# Designing a minibinder against a Streptomyces DUF1877 protein

The target is a DUF1877 domain-containing protein from Streptomyces, and the sequence used here may cover just one domain.

Target: MGMSVTKWRLTEDEFIRGIDFLESRFEEAQGEEDWGEETNFSNFCEIGELWDLVSVAISGVPIPAQGVGSLVVLGGDMLGEVGEPGELITVLTRQEVAEAAHFLRDLSIDSIVSTCEQLSTLPDFVISEVRQKLEDLQYFYALAAQEGHLMVTRVYGP

The site of interest combines helix and strand residues with several loops and both ends of the chain. The binder is a helical miniprotein of 92 residues.

Starting binder: DEEYEEDLEEDREFIDDLASQLEEVEERLDPDDPKYENKKRLIKFMRKMLKKIEESMEEDEKLDPPRRRANRIYRLEVMKFLRALMQLLLNL

This is the structural model for those sequences.
């Protein structure tokens, strides 16, 4: 199972096109991944089903309500009712993306992973995947902030 | 079999409790709250997920034991997510 999280960075022009455009981009990126092509992944970041472990690693809880760390995994204002039933979509402004990027830049991923290894019963391959997702987020938010992008987050189920 | 019935009872209690909490939060929403629309959308989403849990429970009657276990794992993950969303809702 479970709920899966993905992120898109986009310009304001792209955002104005609405959520149907974003869903089209998601489907296009997924198709390219299935065929072994790696084009356009720079605009797309998949956290996947480990989103709650990634969030706990950053903030200590699955969905923090406060602080800049709350922006990283499931932050931002909810968009209206869109897409398929059971999808939750949020958006971060350019300012919020910049704040999240700054927060992530200052994170010590090595320290977080070391703490996970010492204090958890998680298998090593899960901890490795959490590390990879943290590195992916750090890079992705830095790129989005550099480009002045907004960030859309989609939570969906199988 | 007795364990399965206990699991369903726990799932029903979760659904009823969360539905009640959502109703209370919705009744207390302040239309002048800057986060009013965000809270409304979250409540609506959480209710849809509760309905999905109920549908999963109804499907169990038609499934063999391995698939019932898979359905229960699904429900437990959704319930964990809903608990986290309720905490978010209460702290927004």
């Amino acid at each position: 199972m479970g709920m899966s999280v993905t992120k898109w960075r986009l310009t304001e022009d792209e955002f104005i096109r609405g959520i149907d455009f974003l869903e089209s981009r998601f489907e296009e990126a997924q198709g390219e991944e299935d065929w072994g092509e790696e084009t356009n992944f720079s605009n797309f970041c998949e956290i996947g089903e480990l989103w709650d472990l990634v969030s706990v690693a950053i903030s200590g809880v699955p969905i923090p309500a406060q602080g800049v760390g709350s922006l990283v995994v499931l932050g931002g204002d909810m968009l209206g009712e869109v897409g398929e039933p059971g999808e939750l979509i949020t958006v971060l402004t350019r300012q919020e993306v910049a704040e999240a990027a700054h927060f992530l830049r200052d994170l010590s991923i090595d320290s977080i992973v070391s703490t996970c290894e010492q204090l958890s019963t998680l298998p090593d391959f899960v901890i490795s995947e959490v590390r990879q997702k943290l590195e992916d987020l750090q890079y992705f938010y830095a790129l989005a902030a550099q480009e002045g992008h907004l960030m859309v987050t989609r939570v969906y189920g199988p | 079999d007795e364990e399965y019935e206990e699991d369903l009872e726990e799932d029903r209690e979760f659904i009823d409790d969360l539905a009640s909490q959502l109703e209370e939060v919705e009744e207390r929403l302040d239309p002048d709250d800057p986060k009013y629309e965000n809270k409304k959308r979250l409540i609506k989403f959480m209710r849809k997920m509760l309905k999905k849990i109920e549908e999963s429970m109804e499907e169990d009657e038609k499934l063999d034991p391995p698939r019932r276990r898979a359905n229960r794992i699904y429900r437990l993950e959704v319930m964990k997510f809903l608990r986290a969303l309720m905490q978010l809702l209460l702290n927004l």

All structures and effects described here come from computation, and none has been confirmed by experiment. Each candidate is built from the best design so far, called the template, and compared with it. Replacements are always made in the binder.

## The binder's second and third helices

The starting template has no reliable placement on the target, so its residues have no known partners. Candidate 1 changes Lys48 to Tyr in helix 2, along with Glu77 to Lys, Phe81 to Tyr and Leu88 to Phe in helix 3. The calculation disfavors the set. Its placement is also uncertain, so no contact explains the result.

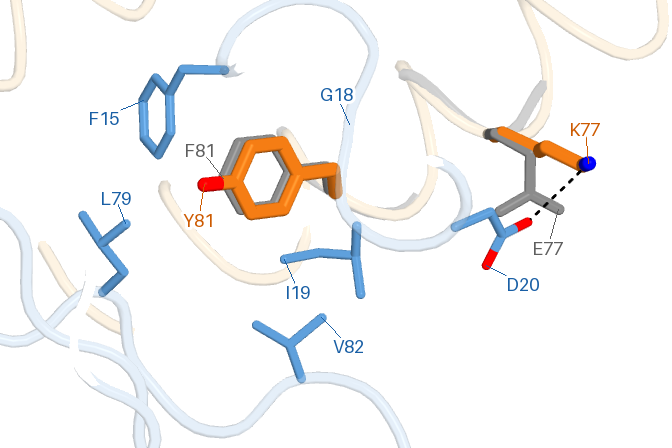
Phe81 to Tyr and Glu77 to Lys, with the template overlaid on the candidate's pose near target Phe15, Ile19 and Leu79; old side chains are gray, new ones orange and target residues blue. These views use one predicted model apiece and draw its polar contacts as dashes; the text goes by what most predictions agree on, which may be fewer bonds.

Candidate 2 changes only Leu88 to Met, trading a branched hydrophobic side chain for a more flexible one. This is predicted to weaken binding, and the pose stays unresolved.

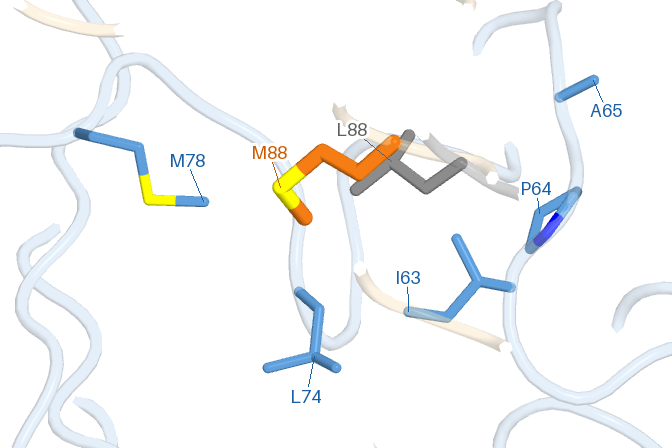
Leu88 to Met, with target Ile63, Ala65 and Leu74.

Candidate 3 makes the opposite exchange in helix 2, Met49 to Leu. It too is disfavored by the calculation, with no dependable interface to inspect.

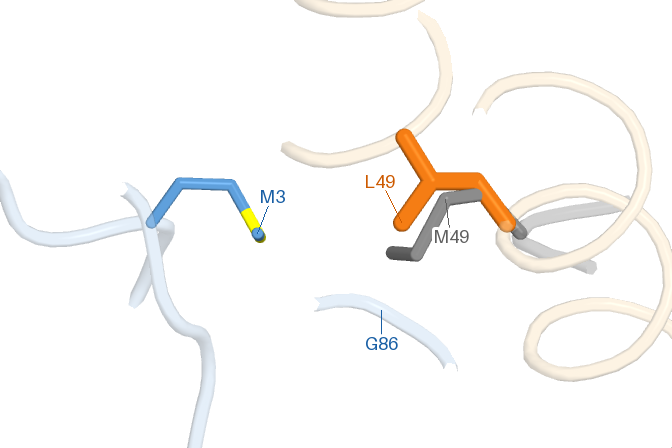
Met49 to Leu, with target Met3 and Gly86.

In candidate 4, Phe81 to Ile swaps an aromatic ring for a smaller, branched group. Weaker binding is predicted. Ile suits helices only moderately, but without a settled pose the cause is unknown.

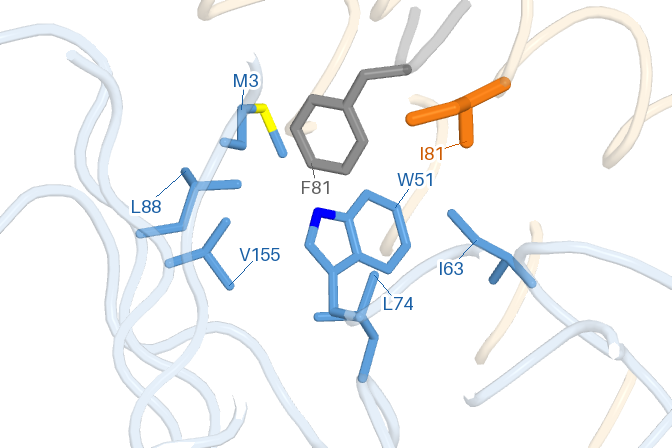
Phe81 to Ile, with target Met3, Trp51, Leu74 and Val155.

Candidate 5 works along helix 3 with Pro66 to Ala, Val78 to Met, Lys80 to Arg and Leu88 to Ile. The calculation disfavors these mostly conservative replacements, and the binder remains unplaced.

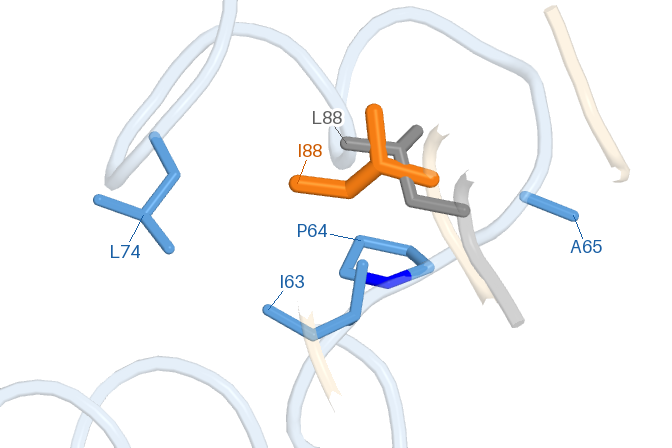
Leu88 to Ile, with target Ile63, Pro64, Ala65 and Leu74.

Candidate 6 combines Arg41 to Phe, Phe45 to His and Lys48 to Arg in helix 2 with Glu77 to Asn in helix 3. Binding is predicted to weaken. No clear pose emerges, and no single replacement can be blamed.

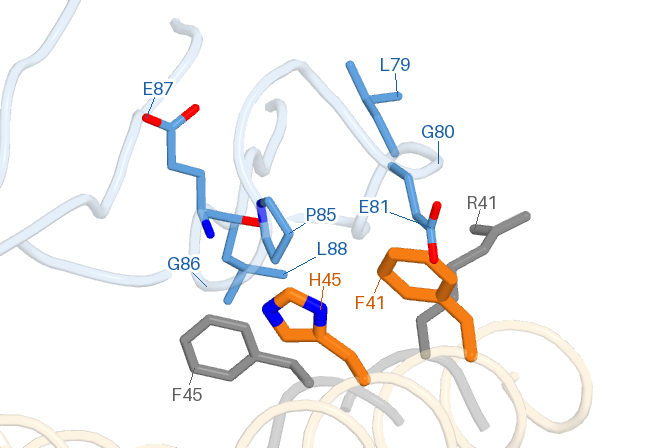
Arg41 to Phe and Phe45 to His, with target Leu79, Glu81, Gly86 and Leu88.

Candidate 7 carries Ile73 to Val, Glu77 to Lys, Lys80 to Ala and Phe81 to Ile, shortening several helix 3 side chains and reversing a charge. It is disfavored by the calculation, and its docking is again doubtful.

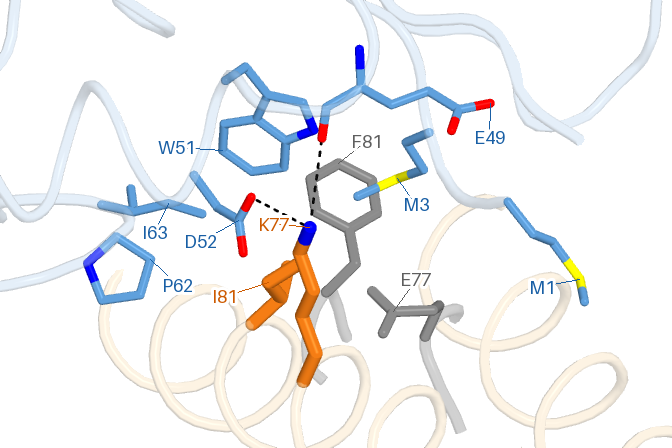
Phe81 to Ile and Glu77 to Lys, with target Met3, Glu49, Trp51 and Asp52.

Candidate 8 adds hydrophobic bulk through Asn38 to Ile in helix 2 and Ile73 to Phe, Val78 to Ile and Ala84 to Val in helix 3. The prediction is for weaker binding, still without a defined interface.

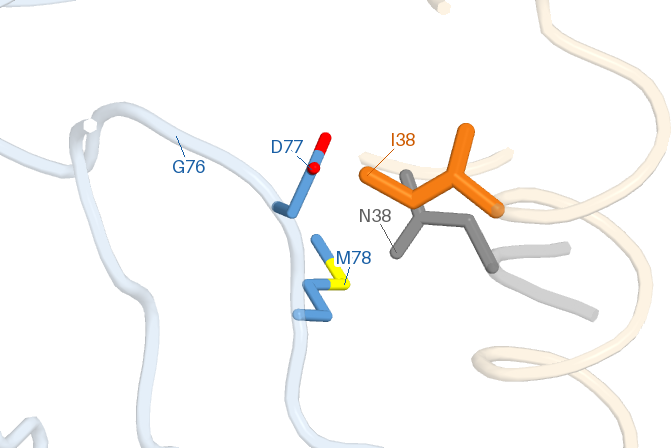
Asn38 to Ile, with target Gly76, Asp77 and Met78.

Candidate 9 trims helix 3 with Leu85 to Ala. The calculation disfavors it and offers no trustworthy contacts to say why. None of the replacements so far is kept.

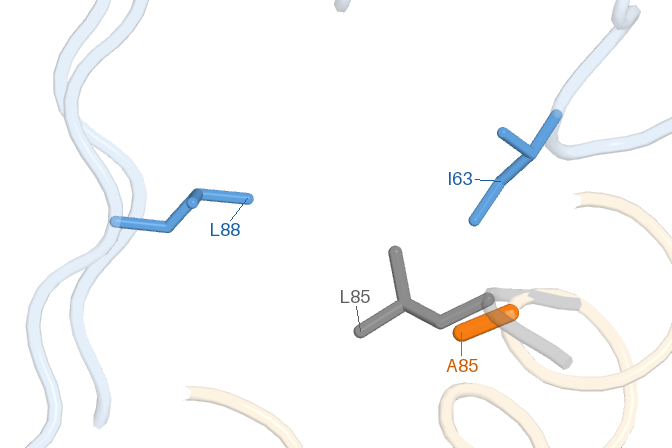
Leu85 to Ala, with target Ile63 and Leu88.

Candidate 10 changes Tyr74 to Asp in helix 3, putting a short acid in place of a large ring with no known partner. This is predicted to strengthen binding greatly, and it becomes the template. The binder now takes a definite pose, with Asp74 resting against the target's last residue, Pro158. That contact hardly explains so large an effect. Perhaps the ring had obstructed the approach to the target's chain end.

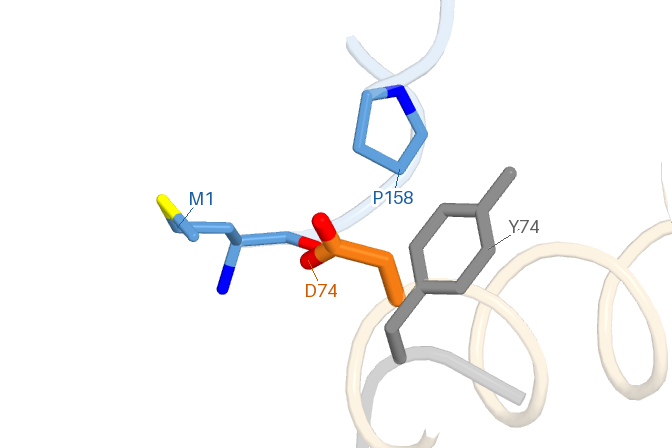
Tyr74 to Asp, with target Met1 and Pro158.

## Around the target's Met78 and Trp51

Candidate 11 changes Leu42 to Tyr in helix 2, where the leucine lies against target Met78. The calculation strongly favors it, and Tyr42 joins the template. The tyrosine keeps the Met78 contact, reaches target Leu88 and hydrogen-bonds to the backbone of target Gly76. It probably suits this spot because its ring covers hydrophobic surface while its hydroxyl can meet an exposed loop backbone.

The rest of the interface adjusts too. Binder Asn38 gains contact with target Asp77, and binder Lys80 with target Trp51 and Asp52. Binder Arg41, Leu85 and Leu88 lose touch with target Gly80, Ile63 and Ala65, respectively.

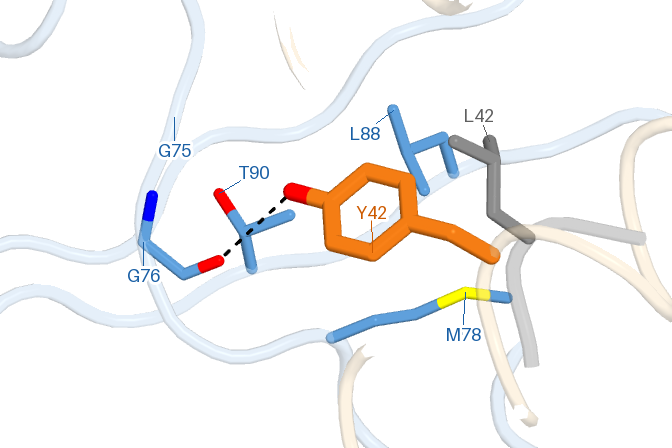
Leu42 to Tyr, with target Gly76, Met78 and Leu88.

Candidate 12 makes the replacements Lys48 to Tyr, Lys80 to Arg, Phe81 to Glu and Gln87 to Asn. In the template, Lys48 has no stable partner and Gln87 only grazes target Gln66. Lys80 lies against target Trp51 and forms a salt bridge with Asp52, while Phe81 nestles among target Met3, Trp51, Leu74, Leu88 and Val155.

The set is predicted to weaken binding and is dropped. The pose shifts, and Arg80 and Asn87 hold no lasting contacts. The binder's new Glu81 hydrogen-bonds to target Trp51 and the Met3 backbone but no longer reaches Leu74, Leu88 or Val155. Tyr48 finds target Pro85, Gly86, Gly157 and the Pro158 backbone, yet Tyr42 loses its bond to Gly76, and binder Glu37 comes near the like-charged target Glu81. Placing a charge in a hydrophobic pocket is a likely cost, although this candidate cannot isolate it.

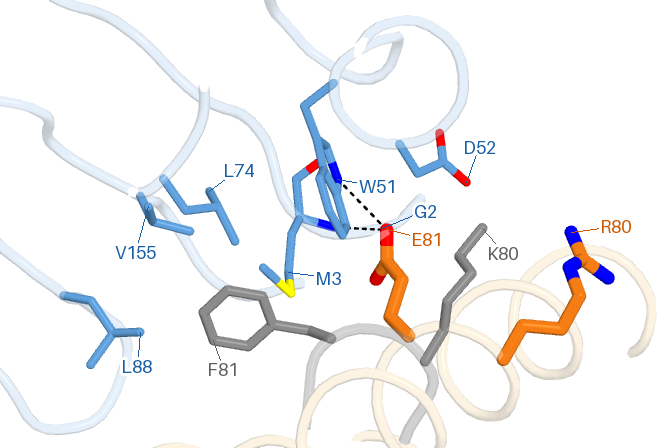
Phe81 to Glu and Lys80 to Arg, with target Met3, Trp51, Asp52 and Val155.

Candidate 13 brings Arg41 to Lys, Tyr42 to Met, Phe45 to Tyr and Asn91 to Ala. Arg41 and Tyr42 both touch target Met78, and they bond to the backbones of Met78 and Gly76, respectively. Phe45 covers target Met78, Gly86, Glu87 and Leu88, and Asn91 hydrogen-bonds to target Gln66.

Predicted binding is essentially unchanged, so the template stays. Lys41 keeps the backbone bond and adds target Gly80, and Tyr45 covers the same surface as Phe. Met42 retains only Met78, and Ala91 merely brushes the target. Elsewhere, binder Lys80 loses its packing against Trp51 and Asp52, while binder Leu85 and Leu88 regain Ile63 and Ala65. The gains and losses may simply cancel.

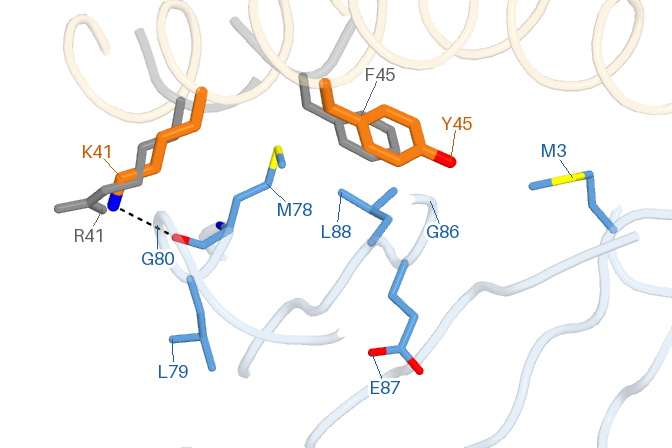
Phe45 to Tyr and Arg41 to Lys, with target Met78, Gly80, Gly86 and Leu88.

## Along the target's Glu81 to Leu88 stretch

Candidate 14 combines Arg28 to Ser, Phe45 to Tyr, Lys52 to Arg and Val78 to Ile. Arg28, in helix 1, has no regular contact with the target. Phe45 covers the patch around target Met78 and Leu88, Lys52 leans on target Pro85, and Val78 touches target Pro158.

The calculation favors this set, and all of it enters the template. Tyr45 keeps its packing and here also hydrogen-bonds to the backbone of target Gly86. Arg52 bonds to the backbone of target Gly157 and Pro158, a task well suited to its guanidinium group. Ile78 stays on Pro158, and Ser28 has no partner. The new backbone bonds plausibly account for the gain, but no one replacement can take the credit.

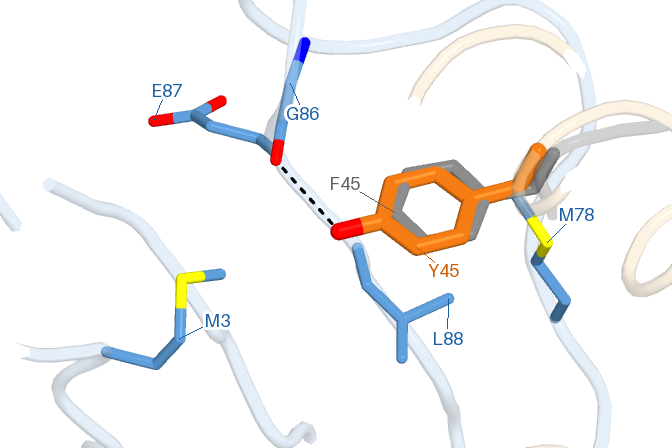
Phe45 to Tyr, with target Met78, Gly86, Glu87 and Leu88.

Candidate 15 changes Tyr45 to Asn, at the ring that spans target Met78, Gly86, Glu87 and Leu88. This is predicted to weaken binding severely, and it is not kept. The binder loses its defined pose altogether. Asn can form hydrogen bonds but is probably too small and polar to cover this patch. Since Phe also supports a pose, the ring seems to matter more than the hydroxyl.

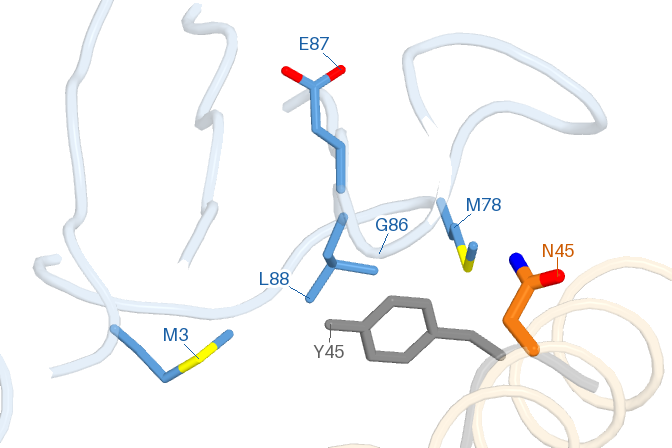
Tyr45 to Asn, with the candidate overlaid on the template's pose beside target Met78, Gly86 and Leu88.

Candidate 16 changes Lys44 to Ala, at a helix 2 lysine that forms a salt bridge with target Glu81. The calculation is indifferent, and the template stands. Ala44 has no steady partner, so the bridge appears dispensable, perhaps because binder Lys48 also pairs with Glu81 in the template.

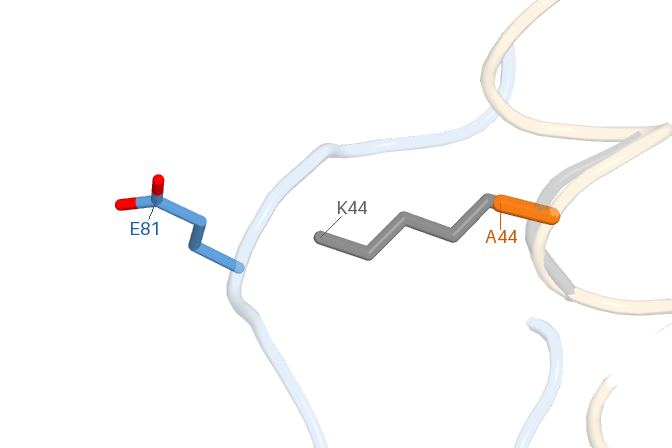
Lys44 to Ala, with target Glu81.

Candidate 17 reverses the charge of that same bridging residue, Lys44 to Glu. Predicted binding again holds about level, and Lys44 stays. Glu44 makes no lasting contact, while binder Asn91 picks up a hydrogen bond to target Gln66. Position 44 is probably exposed enough for an acid to turn away into solvent.

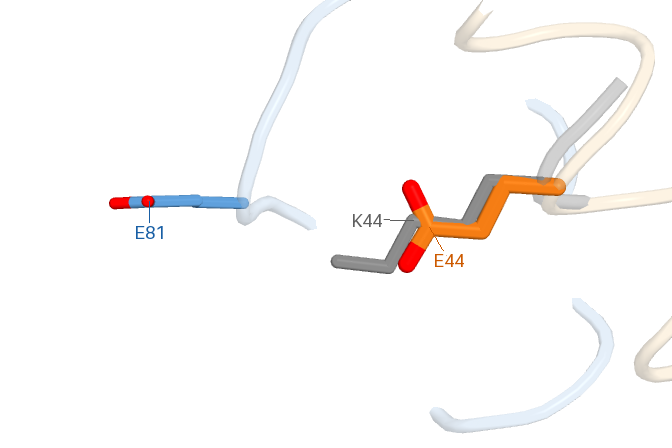
Lys44 to Glu, with target Glu81.

## What this target wants

The best design is candidate 14, which carries Arg28 to Ser, Leu42 to Tyr, Phe45 to Tyr, Lys52 to Arg, Tyr74 to Asp and Val78 to Ile. It has a well-defined modelled interface and is predicted to bind far more strongly than the starting binder.

Final binder: DEEYEEDLEEDREFIDDLASQLEEVEESLDPDDPKYENKKRYIKYMRKMLKRIEESMEEDEKLDPPRRRANRIDRLEIMKFLRALMQLLLNL

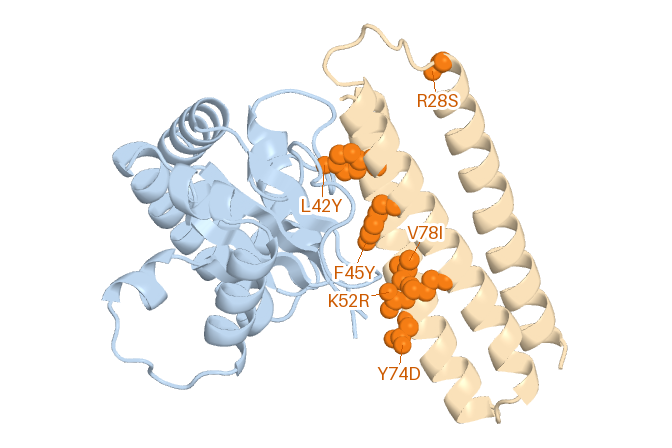
The final complex, with the target pale blue, the binder pale orange and side chains that differ from the start as orange spheres.

On binder helix 2, the predictions favor aromatic rings at 42 and 45 over target Met78 and Leu88, with Tyr clearly preferred to Leu at 42. Around them, Asn38, Arg41 and both tyrosines hydrogen-bond to the backbone of the target's loops, and Arg52 does the same at its chain end. The charge at 44 matters little.

On helix 3, the predictions favor Asp over bulky Tyr at 74, beside target Pro158. The favored design also sets Phe81 in the hydrophobic pocket by target Trp51, pairs Lys80 with target Asp52, and lines the neighboring surface with nonpolar Ala84, Leu85 and Leu88, though these roles rest mainly on modelled contacts. The calculations argue most clearly against a small polar residue at 45 or a return to Tyr at 74, and more tentatively against a charge at 81.